Q: An arginine stands out on a helix beside a largely hydrophobic strand in the target, a response regulator receiver protein from Hyphomicrobiales. The binder is a nanobody, and both chains are numbered sequentially.

Target: MTAMLSGKRILVAEDNEWIAAGLVDAIIGCDGVALGPAQTTTAALALILELPDGAILDANLLDGPITPVARALCDKSVPLVIFTGLGLPPDLQRLHPDIVVILKPAPYETVIRAIAAHIRER

Starting nanobody: QVQLQESGGGLVQAGGSLRLSCAVSGSISRILEMGWYRQAPGKQREFVASITSGGITYYRDSVKGRFTISRDNAKNTVYLQMNSLKPEDTAVYYCNAHVFRRSSGYIAYAYWGQGTQVTVSS

Modelled complex:
């Protein structure tokens, strides 16, 4: 019903299967396309090659911190939000202090609205 | 809105001390990370120090041992005590904070102050 994403392609990097499924369902429900979910930074980096319009990223994945994925997205000017339980990792804060952070738990609609707004601004 | 106001900059001789303050005001519910960045003429902005809401601190290597970051959560204020100042510390110092606005308690946005000049003379 809601066309908030209007076909936009959203990378999901999240290693928790329940949260990932909820995010994917919310993206599809807003007329978006989910890329992933990726449970590792390696998989997420590969999905950047599919040209996402935006990204929803956990702060840590199975193989380490999200920092290289976030850096690659920022270098390509791809809007992103960090959806994390603990806050921004220090390396990421130092490199990209402007990143939007959403603390878990939060309604998935809030996460989708945040990334959709970020995409519309650029 | 959210506003960040730096104070405490100025001119000081090498070996001297300054204390910077940054107060966050506006429609806020809480503040996640707070920090200081600096930018010298002709250089990129660089990280100086940050402090989490739980009091964990991080420092750029070149200031560790000379600078101390602290925060007063009741006053929404971050401080940077700068001792043993060197001419290479000369820069505009910017306050940064991730702030939860009262209207969106799940999302922390990054805000910047306007900067305060620190000049260290020989």
């Amino acid at each position: 019903m809601t066309a908030m994403l209007s076909g936009k392609r959203i990378l999901v990097a999240e290693d928790n299967e329940w949260i990932a499924a909820g995010l994917v369902d919310a993206i599809i429900g807003c007329d978006g396309v989910a890329l992933g979910p990726a449970q590792t930074t390696t998989a997420a980096l590969a999905l950047i090659l599919e040209l996402p319009d935006g990204a929803i990223l956990d702060a840590n994945l199975l193989d380490g911190p999200i920092t290289p994925v976030a850096r690659a997205l920022c270098d390509k000017s791809v809007p992103l939000v960090i959806f994390t339980g603990l806050g921004l990792p220090p390396d990421l804060q130092r490199l990209h202090p402007d990143i939007v952070v959403i603390l878990k738990p939060a309604p998935y609609e809030t996460v989708i609205r945040a990334i959709a707004a970020h995409i519309r601004e650029r | 809105q959210v506003q960040l106001q730096e104070s405490g900059g100025g001119l000081v001789q090498a070996g001297g001390s300054l204390r910077l303050s940054c107060a966050v005001s506006g429609s806020i519910s809480r503040i996640l990370e707070m920090g200081w960045y600096r930018q010298a003429p002709g250089k990129q902005r660089e990280f100086v120090a940050s402090i989490t809401s739980g009091g964990i601190t991080y420092y750029r290597d070149s200031v560790k041992g000379r600078f101390t970051i602290s925060r007063d959560n009741a006053k929404n204020t971050v401080y940077l005590q700068m001792n043993s100042l060197k001419p290479e510390d000369t820069a505009v110092y910017y306050c940064n904070a991730h702030v939860f606005r009262r209207s969106s308690g799940y999302i922390a946005y990054a805000y910047w102050g306007q900067g305060t000049q620190v000049t260290v003379s020989s």

How do they meet?

A: CDR3 runs along the target's V101–L103 strand, while CDR1, CDR2 and framework residues meet its L88–D98 stretch, which includes that arginine, R94. All structures and binding effects here come from computation, not measurement.

Q: Is the L32A+F100W mutant predicted to bind more strongly or more weakly than the starting nanobody?

A: Much more weakly. In CDR1, L32 grazes the target's G87, V101 and L103, and in CDR3, F100 rests on the same L103. The mutant has no reliable pose, so the smaller alanine, the bulkier tryptophan or both could be responsible.

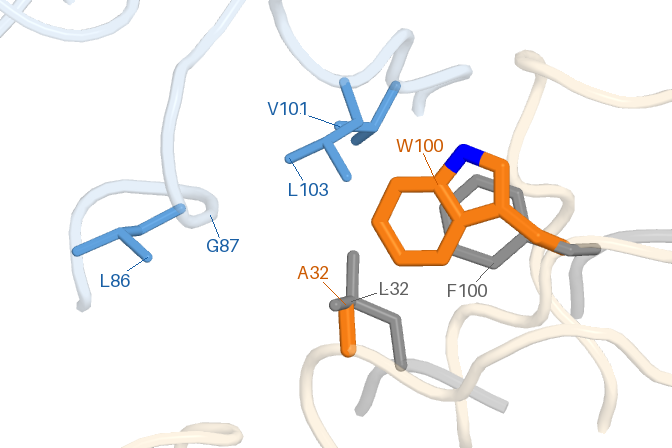
L32A+F100W near the target's G87, V101 and L103, with old side chains gray, new ones orange and target residues blue. Each close-up shows one of several predicted models, with close polar atoms joined by dashes; only those that persist from model to model count as bonds in the text.

Q: Does I107V, in CDR3, enhance predicted binding?

A: No, it is essentially unaltered. Isoleucine touches the target's I102 and T110, while valine keeps only I102, suggesting that the T110 contact is dispensable here. The parent sequence, meaning the best design so far, stays.

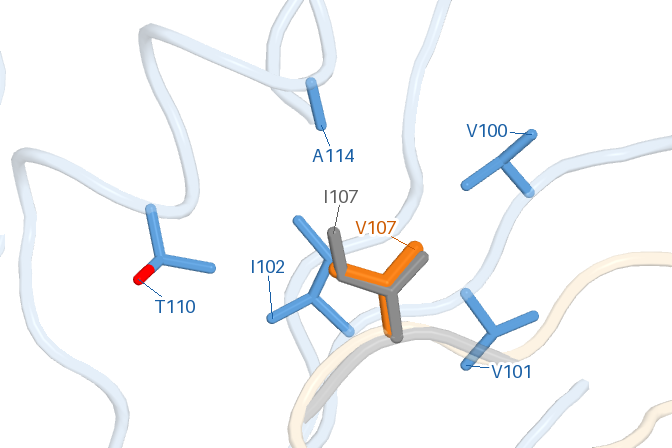
I107V beside the target's I102 and T110.

Q: How would you classify the computed effect of A108M on binding?

A: Greatly decreased. A108 in CDR3 pairs its backbone with the target's V101, and methionine leaves no trustworthy pose. There may be little room for a long side chain where the backbones meet.

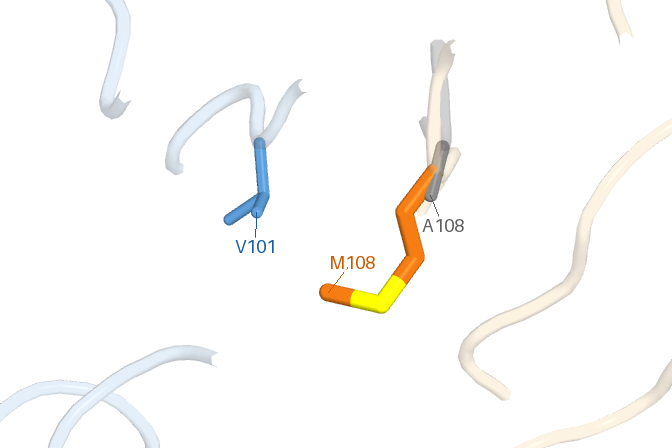
A108M beside the target's V101.

Q: Is Y109V a predicted upgrade?

A: No, a large downgrade. Y109 in CDR3 lies against the target's V100, and with valine the pose becomes uncertain. A short, branched side chain may be a poor replacement for that reach.

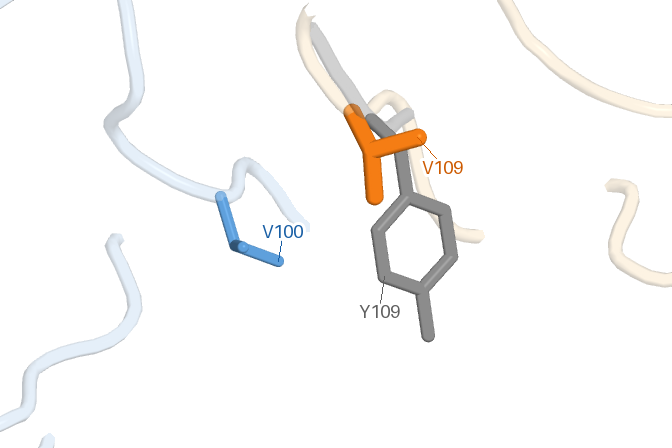
Y109V beside the target's V100.

Q: Is Y58D modelled as an improvement or a regression?

A: An improvement, and it becomes the parent sequence. This CDR2 position trades contact with the target's P90 for a salt bridge to R94. Two hydrogen bonds also appear, from the binder's Y59 backbone to R94 and from its N96 to the target's Q93. An acid plausibly suits the arginine's neighbourhood, though the gain need not come from the bridge itself.

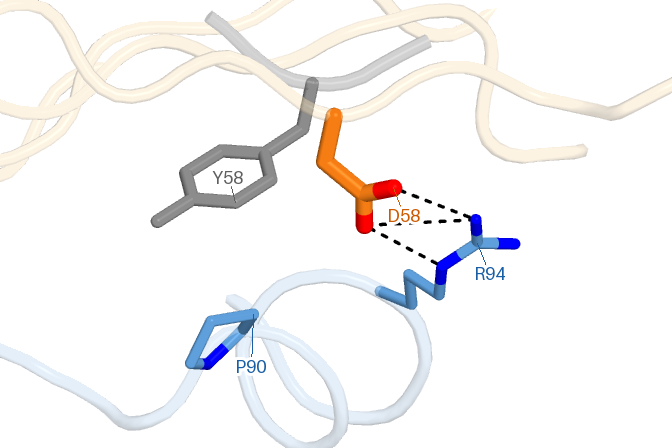
Y58D with the target's P90 and R94.

Q: Is R30S+F100L+I107V expected to be a stronger or weaker binder than that parent sequence?

A: Stronger, so all three carry forward. In CDR1, serine gives up R30's faint contact with the target's L103. L100 rests on L103 as phenylalanine does, and V107 keeps the target's I102 but not T110. These contacts do not explain the gain. I107V alone is neutral in the starting design, which hints at the other two without separating them.

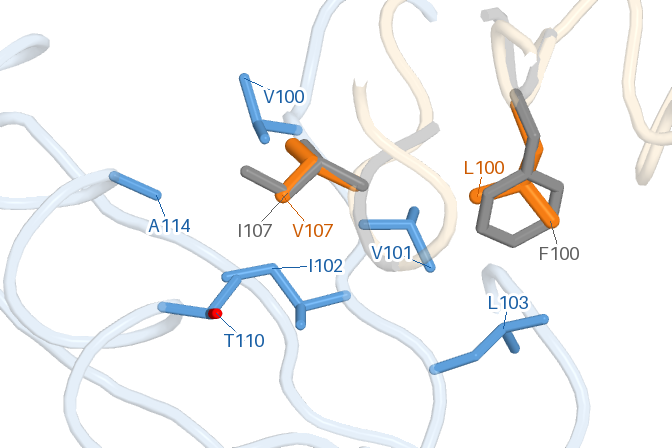
I107V and F100L near the target's I102, L103 and T110.

Q: Does Y109M enhance binding in the model?

A: No, binding is about the same, and tyrosine stays. Methionine only brushes the target's V100, so neither a ring nor close packing seems essential. Length or backbone preference may distinguish it from valine, although the parent sequences also differ.

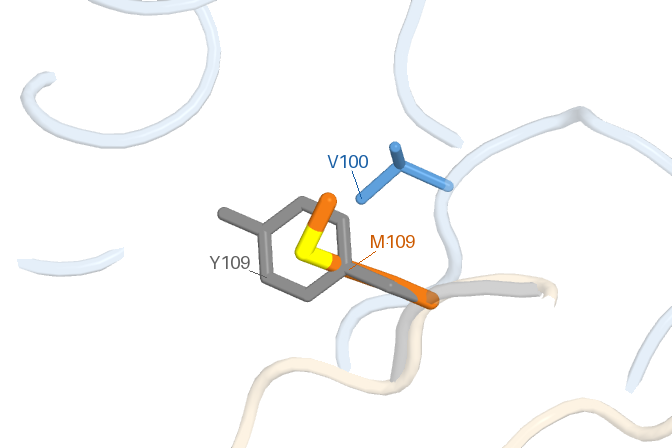
Y109M beside the target's V100.

Q: Is predicted binding increased, decreased or unchanged by L32M+A108M?

A: Sharply decreased. The binder's L32 now sits against the target's V101 and L103, whereas M32 makes no lasting contact. M108 keeps the backbone bond to V101 and adds side-chain contact there, but the binder's E33 stops packing against the target's L88. Crowding at 108 would fit the earlier A108M result, though L32M may contribute.

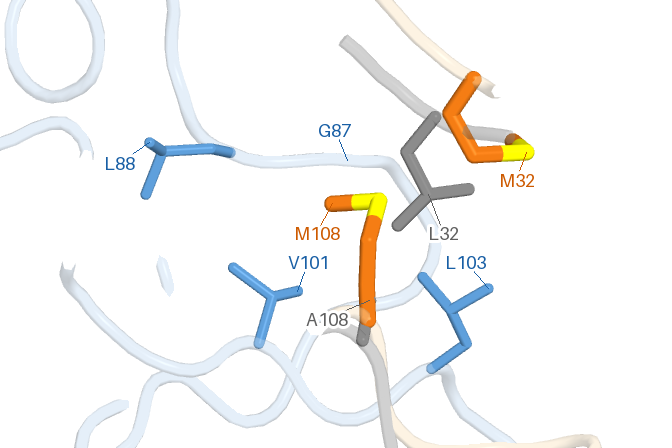
A108M and L32M near the target's G87, L88, V101 and L103.

Q: Do the predictions make R102I+S104D an upgrade?

A: Yes, an upgrade, and both join the parent sequence. Neither CDR3 position touches the target consistently, before or after, so contacts offer no explanation. Loop shape or the more negative charge could matter.

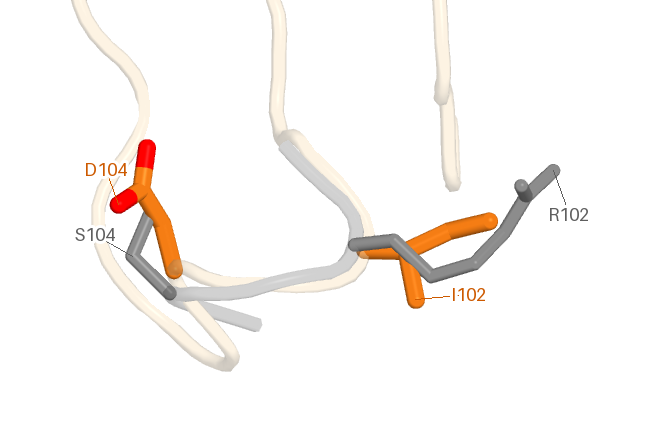
R102I+S104D, with no target residue close enough to be drawn.

Q: Is N96A+H98S+Y106N a computed improvement or regression?

A: A severe regression, with no dependable pose. All three are CDR3 contacts. N96 hydrogen-bonds to the target's Q93, and H98 to the backbone of its P97 and I99. Y106 pairs backbones with the target's L103 and covers its P105, A106, P107 and T110. Smaller side chains probably sacrifice much of this, but their separate costs are unknown.

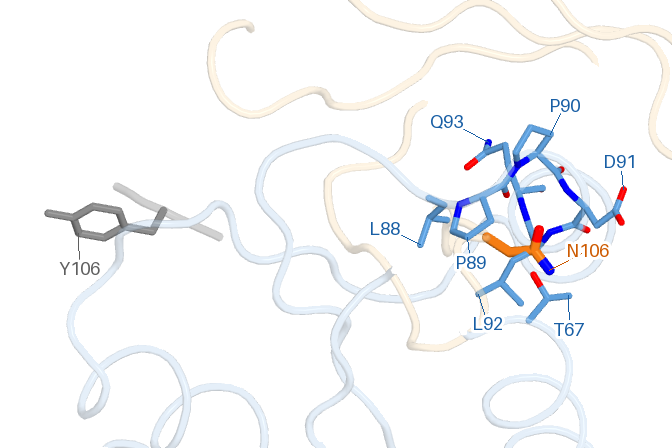
Y106N, with the mutant laid onto the earlier design's pose and target residues including L88, P90 and Q93 drawn.

Q: Does E33V+Y59F come out stronger or weaker in the predictions?

A: Far weaker. E33 in CDR1 touches the target's G87 and Q93 and hydrogen-bonds to its L88 backbone. Valine has no polar side chain and keeps only the Q93 contact. In CDR2, Y59 by now merely grazes the target's R94, while F59 makes a backbone bond to it, and the binder's Y37 gains a bond to Q93. Losing the L88 bond may outweigh these gains, but Y59F is not cleared.

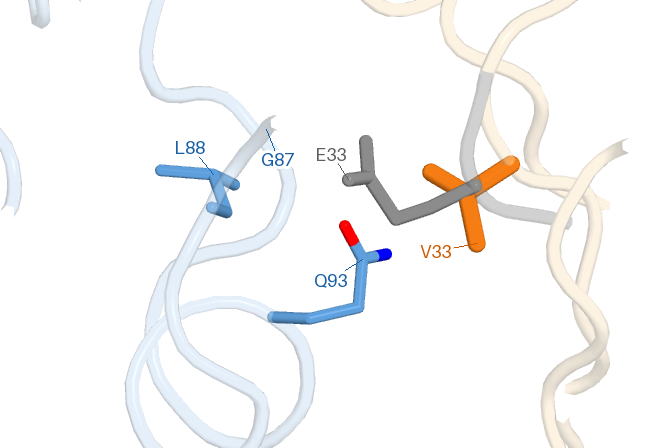
E33V near the target's G87, L88 and Q93.

Q: Is E33Q+D58N+V107E predicted to enhance binding?

A: No, it reduces binding greatly and leaves no credible pose. E33Q alters the partner of the target's L88 backbone, D58N removes the charge facing its R94, and V107E puts an acid against its hydrophobic I102. Any of these could contribute.

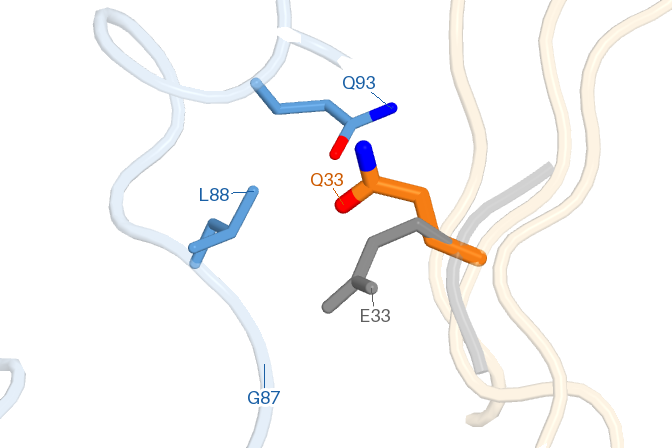
E33Q near the target's G87, L88 and Q93, with the mutant laid onto the earlier design's pose.

Q: How would you classify modelled binding with E33N+G105P?

A: Increased, and both are kept. N33 loses contact with the target's G87 but retains the L88 backbone bond and adds one to Q93, which also gains a bond from the binder's Y37. The short amide seems well placed to serve both partners. Binder position 105, in CDR3, makes no stable contact either way, but proline may stiffen the loop, so the credit cannot be divided.

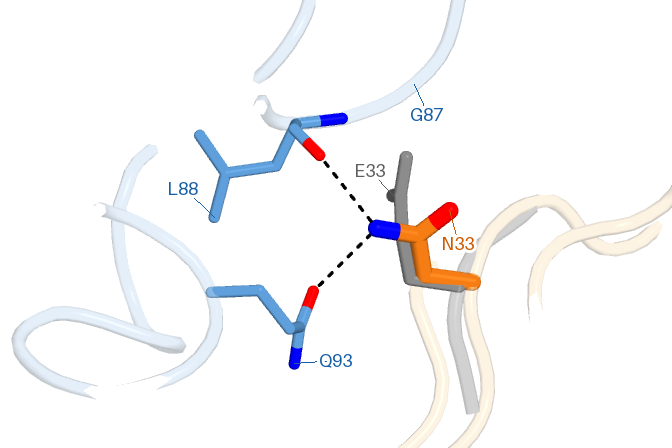
E33N near the target's G87, L88 and Q93.

Q: Is A108V expected to be an upgrade?

A: No, a downgrade. Valine keeps the backbone bond to the target's V101 and adds packing against V101 and L103. However, the binder's H98 gains contact with the target's L88 while losing its P97 packing and I99 bond, and the binder's A110 leaves the target's D98. Even modest bulk here appears to displace neighbouring contacts.

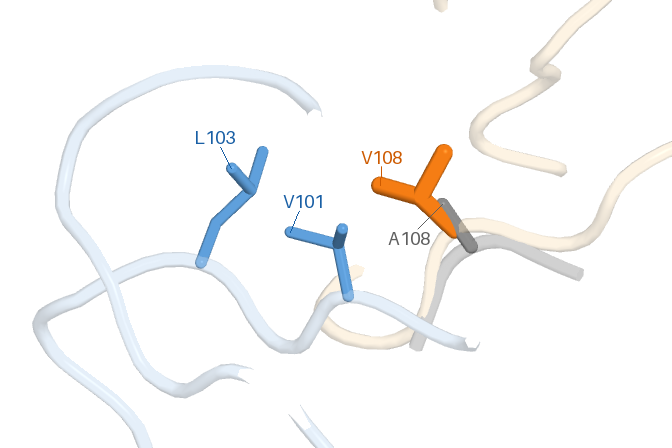
A108V beside the target's V101 and L103.

Q: Is N33Q+L100F+V107E a predicted improvement or regression?

A: A large regression. Q33 still bonds to the target's L88 backbone and now packs there, but loses Q93. F100, like leucine, rests on the target's L103. E107 touches the target's V100, I102 and A114, while the binder's Y106 loses the target's P105. An overlong amide and a charge on a hydrophobic patch are both plausible causes, neither tested alone.

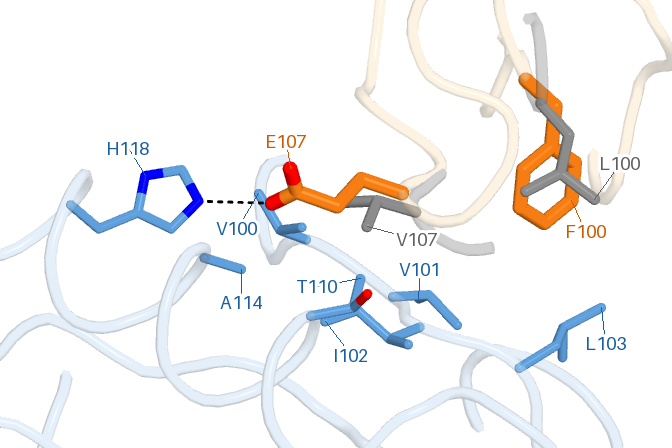
V107E and L100F near the target's V100, I102, L103 and A114.

Q: Is D58E computed to bind more strongly or more weakly?

A: Neither, it is about on par, and aspartate stays. Glutamate lies against the target's P90 instead of bridging to R94, and the binder's Y59 loses its backbone bond to R94. That bridge therefore seems replaceable, and the advantage over tyrosine may reflect charge or size more generally.

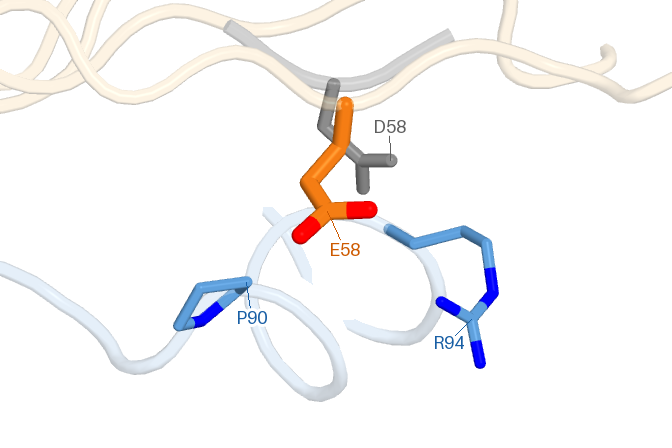
D58E with the target's P90 and R94.

Q: Which design is best overall?

A: The one carrying R30S+E33N+Y58D+F100L+R102I+S104D+G105P+I107V. It is predicted to bind far better than the start, with a confidently modelled interface.

Final nanobody: QVQLQESGGGLVQAGGSLRLSCAVSGSISSILNMGWYRQAPGKQREFVASITSGGITDYRDSVKGRFTISRDNAKNTVYLQMNSLKPEDTAVYYCNAHVLRISDPYVAYAYWGQGTQVTVSS

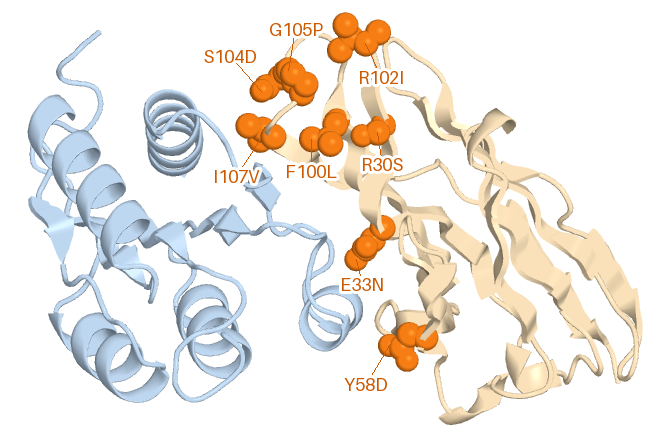
The final complex, with the target pale blue, the binder pale orange and side chains that differ from the start as orange spheres.

Q: What does this target want from a binder?

A: Along the target's V101–L103 strand, the predictions favor backbone pairing through binder positions 106 and 108, with a small alanine at 108. Hydrophobic side chains flank that pairing: leucine at 32 and 100, tyrosine at 106, valine or isoleucine at 107, and tyrosine or methionine at 109.

Around the target's L88, Q93 and R94, they favor polar partners: asparagine at binder position 33, supported by Y37 and N96, and either acid at 58. The binder's H98 and W112 hold the target's P97–I99 loop, and its F47 rests on R94, though W112 and F47 are never varied.

The predictions most clearly disfavor extra bulk at binder position 108 and valine at 109. From combined substitutions only, they also caution against valine or glutamine at 33, glutamate at 107, and shrinking 96, 98 and 106 together.